# Mutating a minibinder against a lipocalin-like protein

The target is a lipocalin-like domain-containing protein from Bacteroidota.

Target sequence, possibly one domain of the protein: MKLIQIFLILFMSKSGFGQDKYVGIYKDRFSESIELKIDSTFLHKTRFDLSSSWTMGKWKVKNDTIFLKTQLVMDTLVLGKSGPKQLKDSLVLSPDKFANRIEFSDYAISTISSGGQNRTKPPLKLYWKKNKLYRINRNGTLDLRKVKAIRNDKKYRTYFLKEIE

Starting binder sequence: EAREQLLEVIELLIEALAEELGEVRILEIRPPEDFDPSKPPAPYEFRARTAGGYDVEALIFVDPEGRFNVFLSFERAD

Structure prediction before any mutation:
Amino acid sequence: MKLIQIFLILFMSKSGFGQDKYVGIYKDRFSESIELKIDSTFLHKTRFDLSSSWTMGKWKVKNDTIFLKTQLVMDTLVLGKSGPKQLKDSLVLSPDKFANRIEFSDYAISTISSGGQNRTKPPLKLYWKKNKLYRINRNGTLDLRKVKAIRNDKKYRTYFLKEIE
Amino acid sequence: EAREQLLEVIELLIEALAEELGEVRILEIRPPEDFDPSKPPAPYEFRARTAGGYDVEALIFVDPEGRFNVFLSFERAD
Repeated sequence: MKLIQIFLILFMSKSGFGQDKYVGIYKDRFSESIELKIDSTFLHKTRFDLSSSWTMGKWKVKNDTIFLKTQLVMDTLVLGKSGPKQLKDSLVLSPDKFANRIEFSDYAISTISSGGQNRTKPPLKLYWKKNKLYRINRNGTLDLRKVKAIRNDKKYRTYFLKEIE
Repeated sequence: EAREQLLEVIELLIEALAEELGEVRILEIRPPEDFDPSKPPAPYEFRARTAGGYDVEALIFVDPEGRFNVFLSFERAD
């Protein structure tokens, strides 16, 4: 009994090490990041000027190629019984990373100041090598070009580099 | 281009709707009638029926950078 339990624990730890090498936060030089989490979820963020966006979903790996599948997180707006729209429920993109059920009146008040949130679609797949995530061109080759940064004349590779803890 | 970006957003929307309202059958996708580069892009209109018995109408906003937003309403069909 205890021998079997010890063997299963060691086996699970060994499998965790195989997935752990991909887990982490990867950032490029252009204000974009991808976090790969141990629970097989990802968080993709971009920031440009005064705006930012994020998307999330599931990731999996095959032959060092990371595949990202976006999942939309949507809030349910309930209209209540007041007004002409009380018979219709609505779905909007959630500002939170989890779905909420909120009154349309609360949503209307919050959108007066914000106007909702746009989403950016992350890369569908990336190639992992030596703690980097390389972008993949449409023809299937790795994107190895260097691109000028906005704030200086230096050129940088477009890959995402894993952050050190 | 814009058409490819729209189709990608529609696929995501269909997947999200299917989890909540049942398998989606698309009835109509209408582009904005007028294109005016001096104004914000008008949304695409999307209509569908789900296996759960819902009629779905959505507004899909896509900007030139490929960022998107969605506003969607649904109600039980007759």

Every structure and binding outcome here comes from computational prediction, and none has been measured in an experiment.

## Trial 1: Asn69→Ala

Asn69, on the binder's fourth strand, rests against Gln117 in a target loop. The predicted consequence of Asn69→Ala is greatly weakened binding compared with the starting design. The variant has no reliable placement on the target, so its contacts cannot be read. A methyl group may be too short and nonpolar to replace the amide beside this polar loop.

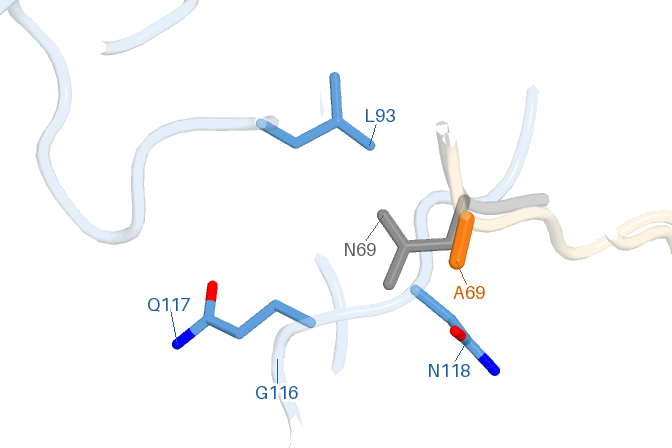
Asn69→Ala, overlaid on the earlier pose near target Leu93, Gln117 and Asn118, with the old side chain gray, the new one orange and target residues blue. Each close-up shows one of several predicted models, with close polar atoms joined by dashes; the description keeps to bonds found in a majority of the models.

## Trial 2: Arg67→Tyr

Arg67, on the same binder strand, lies against the target's Arg119. I'd call Arg67→Tyr a heavy loser for predicted binding. No trustworthy pose emerges. Perhaps a rigid ring cannot fit along the target loop as a flexible arginine can. The starting design remains the running best.

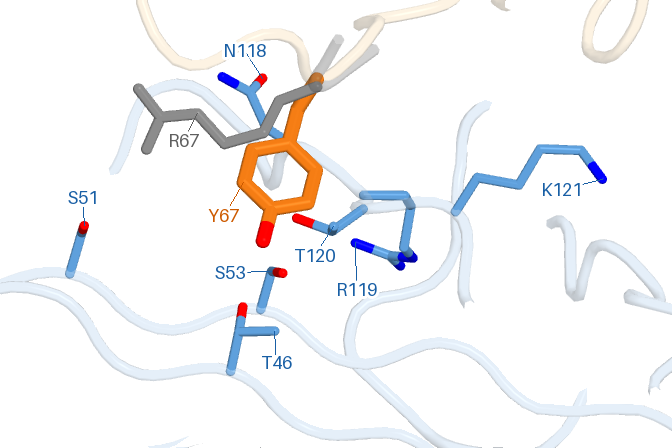
Arg67→Tyr, overlaid on the earlier pose near target Asn118, Arg119, Thr120 and Lys121.

## Trial 3: Glu20→Arg

Glu20, on the binder's first helix, has no lasting contact with the target. The Glu20→Arg variant is predicted to be a far better binder than the running best. The arginine reaches the target's Leu91. Its long hydrocarbon stem probably covers some of that hydrophobic surface, though the charge reversal could also contribute. Arg20 is carried forward.

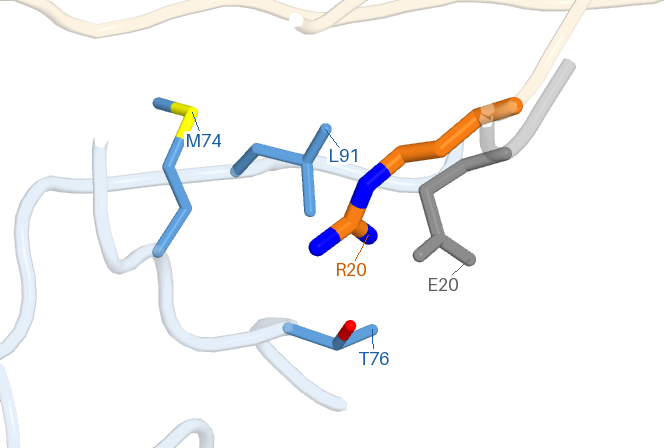
Glu20→Arg, with target Met74, Thr76 and Leu91.

## Trial 4: Asn69→Ile

In the running best, binder Asn69 touches the target's Gln117 and hydrogen-bonds to its backbone. The computed consequence of Asn69→Ile is weakened binding. Isoleucine leans on target Asn118 but cannot form a side-chain hydrogen bond, a likely reason for the decline. Nearby, binder Val70 loses target Leu93, and binder Phe71 loses target Leu77. Asn69 stays.

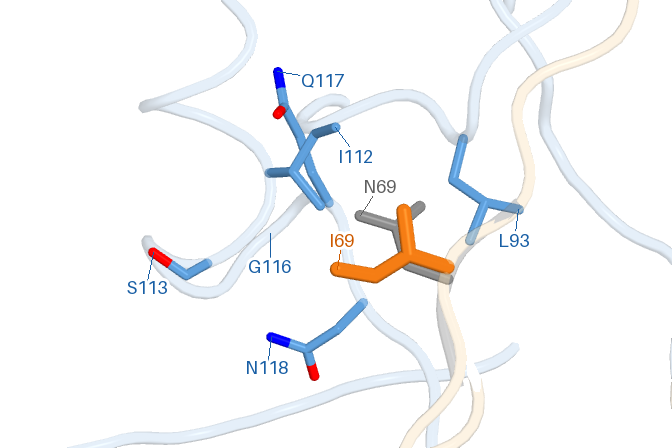
Asn69→Ile, with target Leu93, Gly116, Gln117 and Asn118.

## Trial 5: Phe71→Val

Phe71, on the binder's fourth strand, nestles among the target's Leu77, Ser90, Val92 and Tyr107. I'd call Phe71→Val a loser for predicted binding. Of those partners, valine keeps only Val92. Binder Val70 also loses target Leu93, while binder Ala16 gains target Leu72. The short, branched side chain may sit poorly here, but these shifts do not establish a cause. The mutation is dropped.

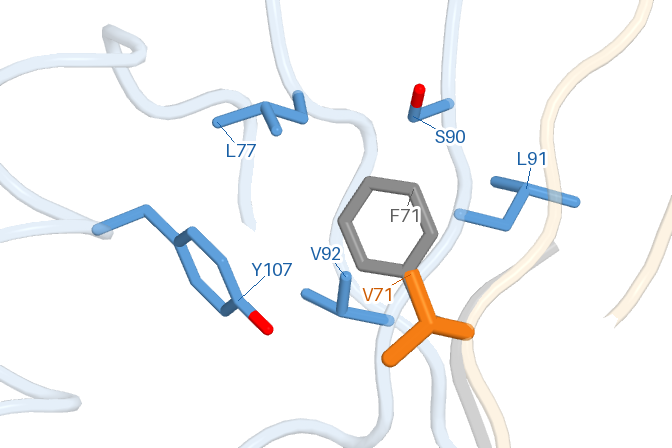
Phe71→Val, with target Leu77, Ser90, Val92 and Tyr107.

## Trial 6: Gly66→Ser

Gly66, where the binder's fourth strand emerges from a loop, only grazes the target's Arg119. The Gly66→Ser variant is modelled as a worse binder than the running best. Serine merely brushes target Arg119, Thr120 and Lys121, which does not explain the loss. The binder may need backbone angles here that glycine adopts more easily, and Gly66 is retained.

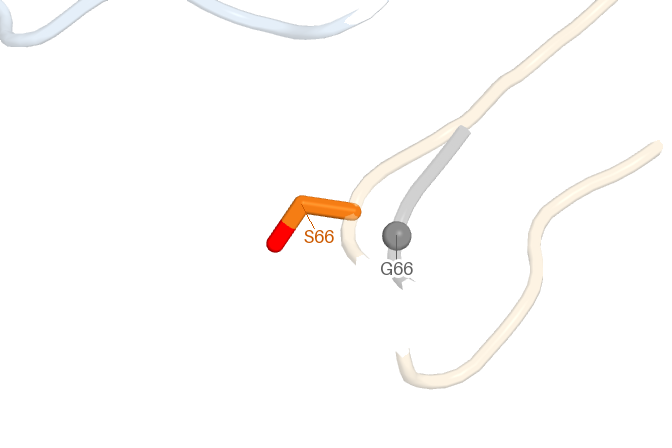
Gly66→Ser, with no target residue close enough to be drawn.

## Trial 7: Asn69→Ala

This mutation returns in a binder that now carries Arg20, and where Asn69 hydrogen-bonds to the backbone of target Gln117. The predicted consequence is greatly weakened binding. Once again, the variant cannot be placed with confidence. Arg20 apparently does not compensate for removing the amide, and the running best is unchanged.

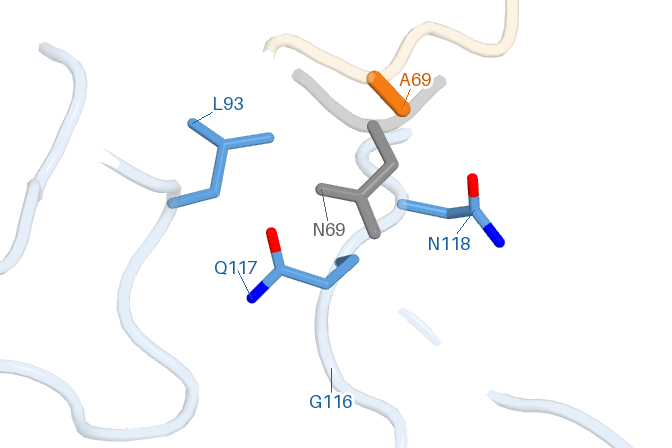
Asn69→Ala, with target Leu93, Gly116, Gln117 and Asn118.

## Trial 8: Phe68→Ile

Phe68, on the binder's fourth strand, contacts the target's Leu72, Leu93 and Arg119, and forms a backbone-to-backbone hydrogen bond with that arginine. I'd call Phe68→Ile a heavy loser for predicted binding. The variant finds no dependable pose. Isoleucine is also hydrophobic, so the broad, flat shape of the ring is probably what suits this site. Phe68 stays.

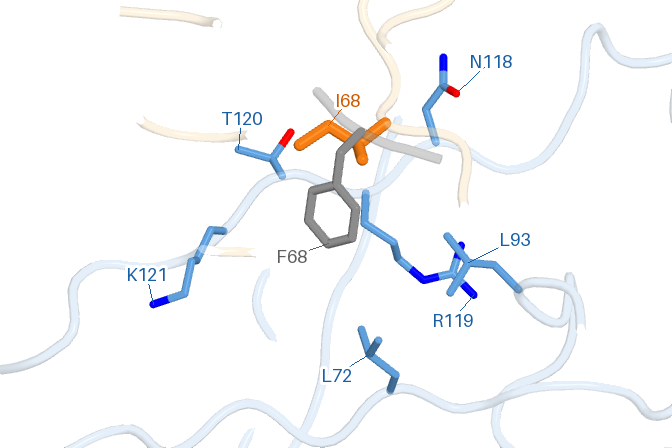
Phe68→Ile, overlaid on the earlier pose near target Leu72, Leu93, Arg119 and Lys121.

## Trial 9: Glu15→Tyr

Glu15, on the binder's first helix, formed a salt bridge with target Lys69 in the starting design, but in the running best it only skims Lys69 and Thr70. The Glu15→Tyr variant is predicted to be a far worse binder than the running best. Its position on the target is uncertain. Such light contacts hardly explain so large a loss, though removing a negative charge near lysine or adding bulk could matter. Glu15 is kept.

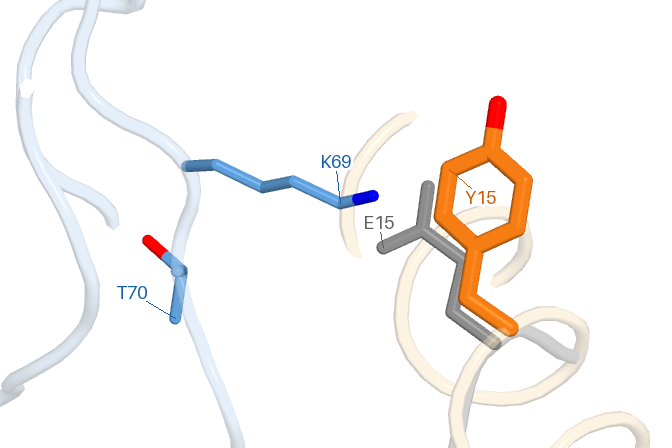
Glu15→Tyr, overlaid on the earlier pose near target Lys69 and Thr70.

## Trial 10: Phe74→Tyr

Phe74, on the binder's fourth strand, lies against the target's Asp89 and Leu91, and its backbone hydrogen-bonds to that of Asp89. The computed consequence of Phe74→Tyr is essentially preserved binding. Tyrosine keeps the same contacts, suggesting that the ring does the work and the hydroxyl adds little. The running best keeps Phe74.

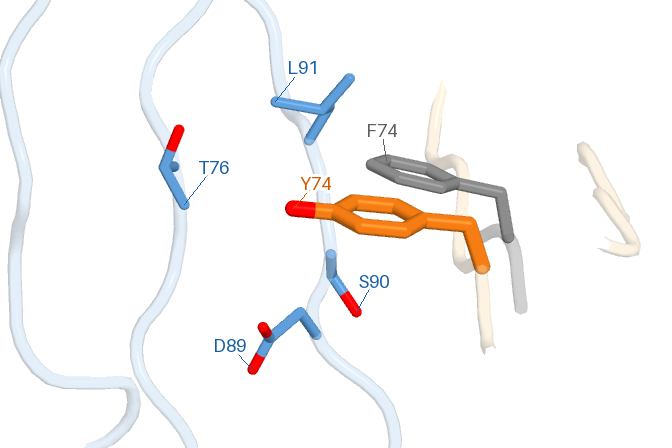
Phe74→Tyr, with target Thr76, Asp89, Ser90 and Leu91.

## Trial 11: Leu72→Ile

The binder's Leu72, on its fourth strand, touches the target's Leu91 and pairs with it through a backbone hydrogen bond. I'd call Leu72→Ile a winner for predicted binding. Isoleucine preserves both interactions and also reaches target Met74. Elsewhere, binder Ala16 gains the target's own Leu72, while binder Phe68 loses target Leu93. Branching next to the backbone suits a strand, and it may fit this hydrophobic patch more closely. Ile72 joins Arg20 in the running best.

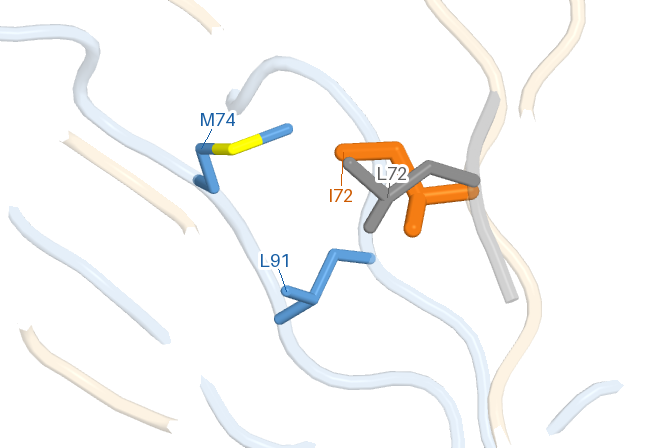
Binder Leu72→Ile, with target Met74 and Leu91.

## Trial 12: Phe71→Lys

Binder Phe71 still sits among the target's Leu77, Ser90, Val92 and Tyr107. The Phe71→Lys variant is predicted to be a better binder than the running best. Lysine gives up those contacts and only brushes target Leu91, so the contacts do not explain the gain.

The ring is evidently dispensable here, which cautions against blaming valine's result on lost packing alone. A flexible, charged side chain may be easier to accommodate, although valine was tried before Ile72 was present. Lys71 is carried forward.

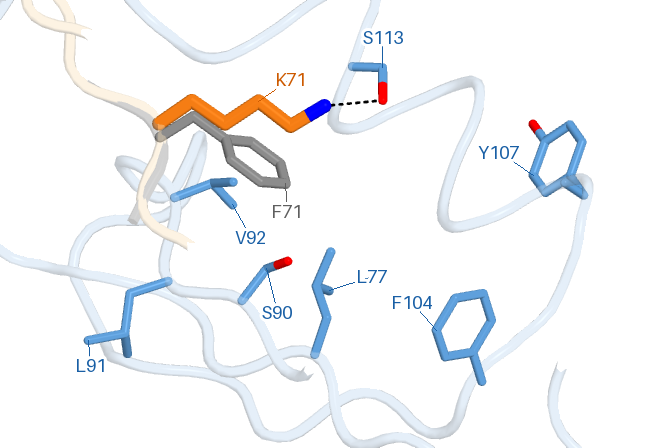
Phe71→Lys, with target Leu77, Ser90, Leu91, Val92 and Tyr107.

## Trial 13: Asn69→Glu

In the running best, binder Asn69 now hydrogen-bonds to the target's Asn118. The predicted consequence of Asn69→Glu is greatly weakened binding. Glutamate rests against target Gln117 without that bond, and binder Arg20 loses a contact with target Met74. Like alanine and isoleucine, glutamate lacks a side-chain hydrogen-bond donor, so this loop may call for a compact, neutral amide. Asn69 stays.

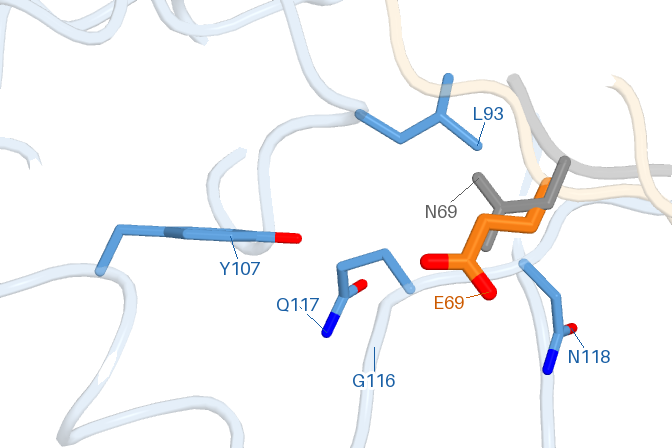
Asn69→Glu, with target Gly116, Gln117 and Asn118.

## Trial 14: Ser73→Leu

Ser73, on the binder's fourth strand, sits against the target's Lys88. I'd call Ser73→Leu a heavy loser for predicted binding. No convincing complex emerges. A larger, hydrophobic side chain might crowd the lysine and disturb the backbone pairing on either side. Ser73 is retained.

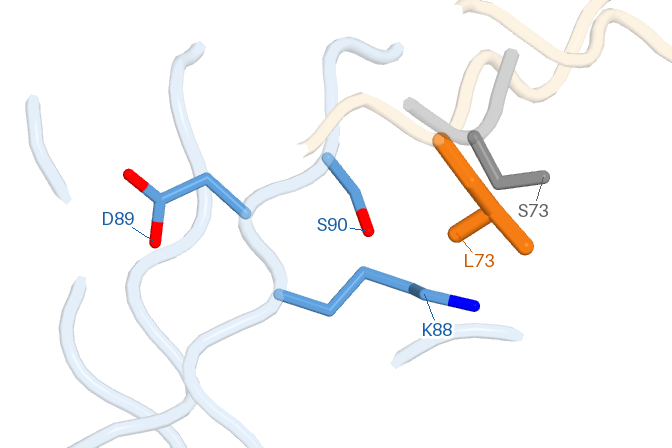
Ser73→Leu, with target Lys88, Asp89 and Ser90.

## Trial 15: Phe74→Ile

Binder Phe74 now contacts the target's Asp89, Ser90 and Leu91, keeping its backbone hydrogen bond to Asp89. The Phe74→Ile variant is computed to be a far worse binder than the running best. It settles into no reliable pose. Since tyrosine was tolerated, the position probably needs an aromatic ring, with hydrophobicity alone being insufficient. Phe74 stays.

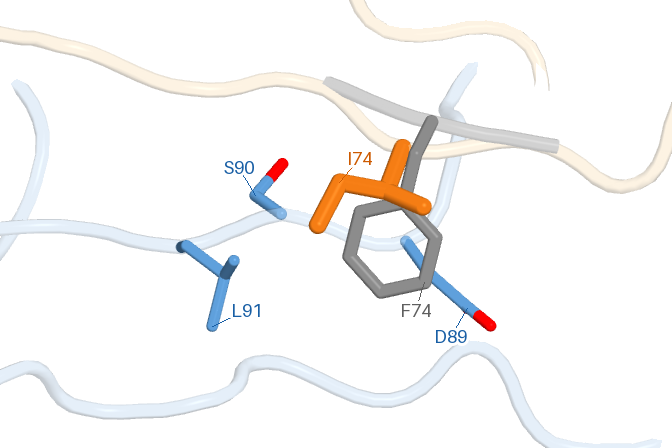
Phe74→Ile, overlaid on the earlier pose near target Asp89, Ser90 and Leu91.

## Trial 16: Glu57→Asp

Glu57, on the binder's third strand, forms a salt bridge with the target's Lys88. The predicted consequence of Glu57→Asp is roughly preserved binding. The shorter aspartate makes the same bridge, presumably because lysine is flexible enough to meet either acid. The running best keeps Glu57.

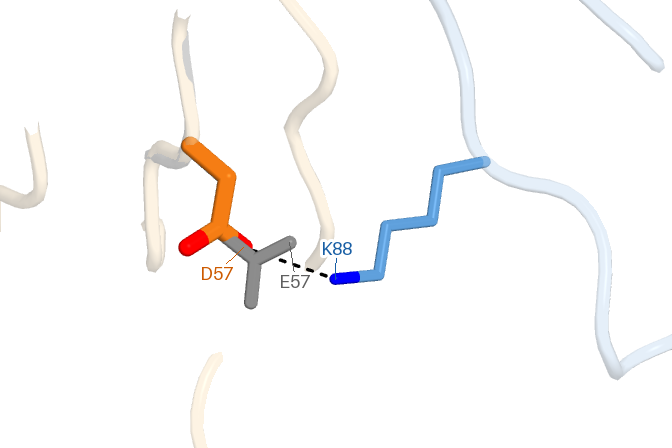
Glu57→Asp, with target Lys88.

## Trial 17: Gln5→Arg

Gln5, early in the binder's first helix, makes no persistent contact with the target. I'd call Gln5→Arg a loser for predicted binding. Arginine finds no steady partner either, and binder Ile72 gains a backbone hydrogen bond to target Ser90, so the contacts leave the decline unexplained. Repulsion from the target's nearby Lys121 is one possibility. The mutation is dropped.

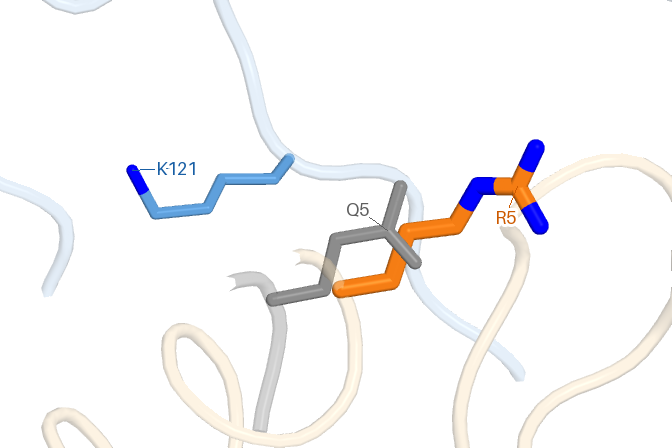
Gln5→Arg, with target Lys121.

## The resulting design

The overall best, from trial 12, carries Glu20→Arg/Phe71→Lys/Leu72→Ile. It has a confidently modelled interface and is predicted to bind far better than the starting design.

Final binder sequence: EAREQLLEVIELLIEALAERLGEVRILEIRPPEDFDPSKPPAPYEFRARTAGGYDVEALIFVDPEGRFNVKISFERAD

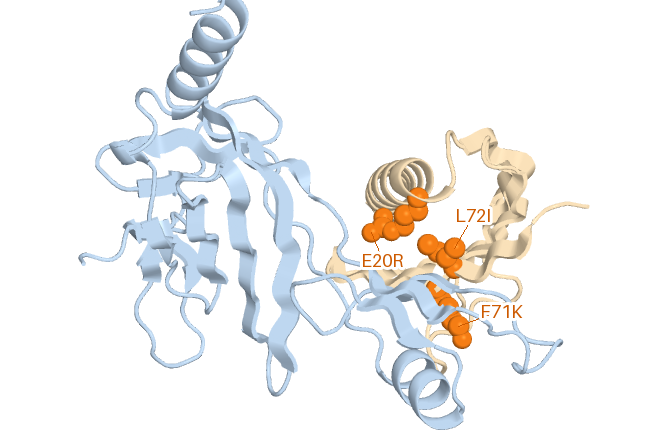
The whole final complex, with the target pale blue, the binder pale orange and the side chains that differ from the start as orange spheres.

## What this target wants

The predictions favor a binder strand that makes backbone hydrogen bonds to the target's Arg119, Leu91 and Asp89, here from binder positions 68, 72 and 74. They prefer phenylalanine at 68, isoleucine at 72, and phenylalanine or tyrosine at 74. Between these anchors, they favor asparagine at 69, bonding to the target's Gln117–Asn118 loop, and small, polar serine at 73. Position 71 does better with lysine than with phenylalanine, for reasons that remain unclear.

From the binder's helix, the predictions favor the long side chain of Arg20, which joins Ile72 over the target's Met74 and Leu91. Binder Leu12 and Ala16 cover the target's Leu72, though neither was mutated. The modelled interface also pairs acids with target lysines: binder Glu15 with Lys69, and binder Glu57 and Glu75 with Lys88. Aspartate serves about equally well at 57.

The predictions argue most strongly against isoleucine in place of the binder's rings at 68 and 74, alanine or glutamate at 69, tyrosine at 15 or 67, and leucine at 73. They also disfavor isoleucine at 69, valine at 71, serine in place of Gly66 and arginine at 5.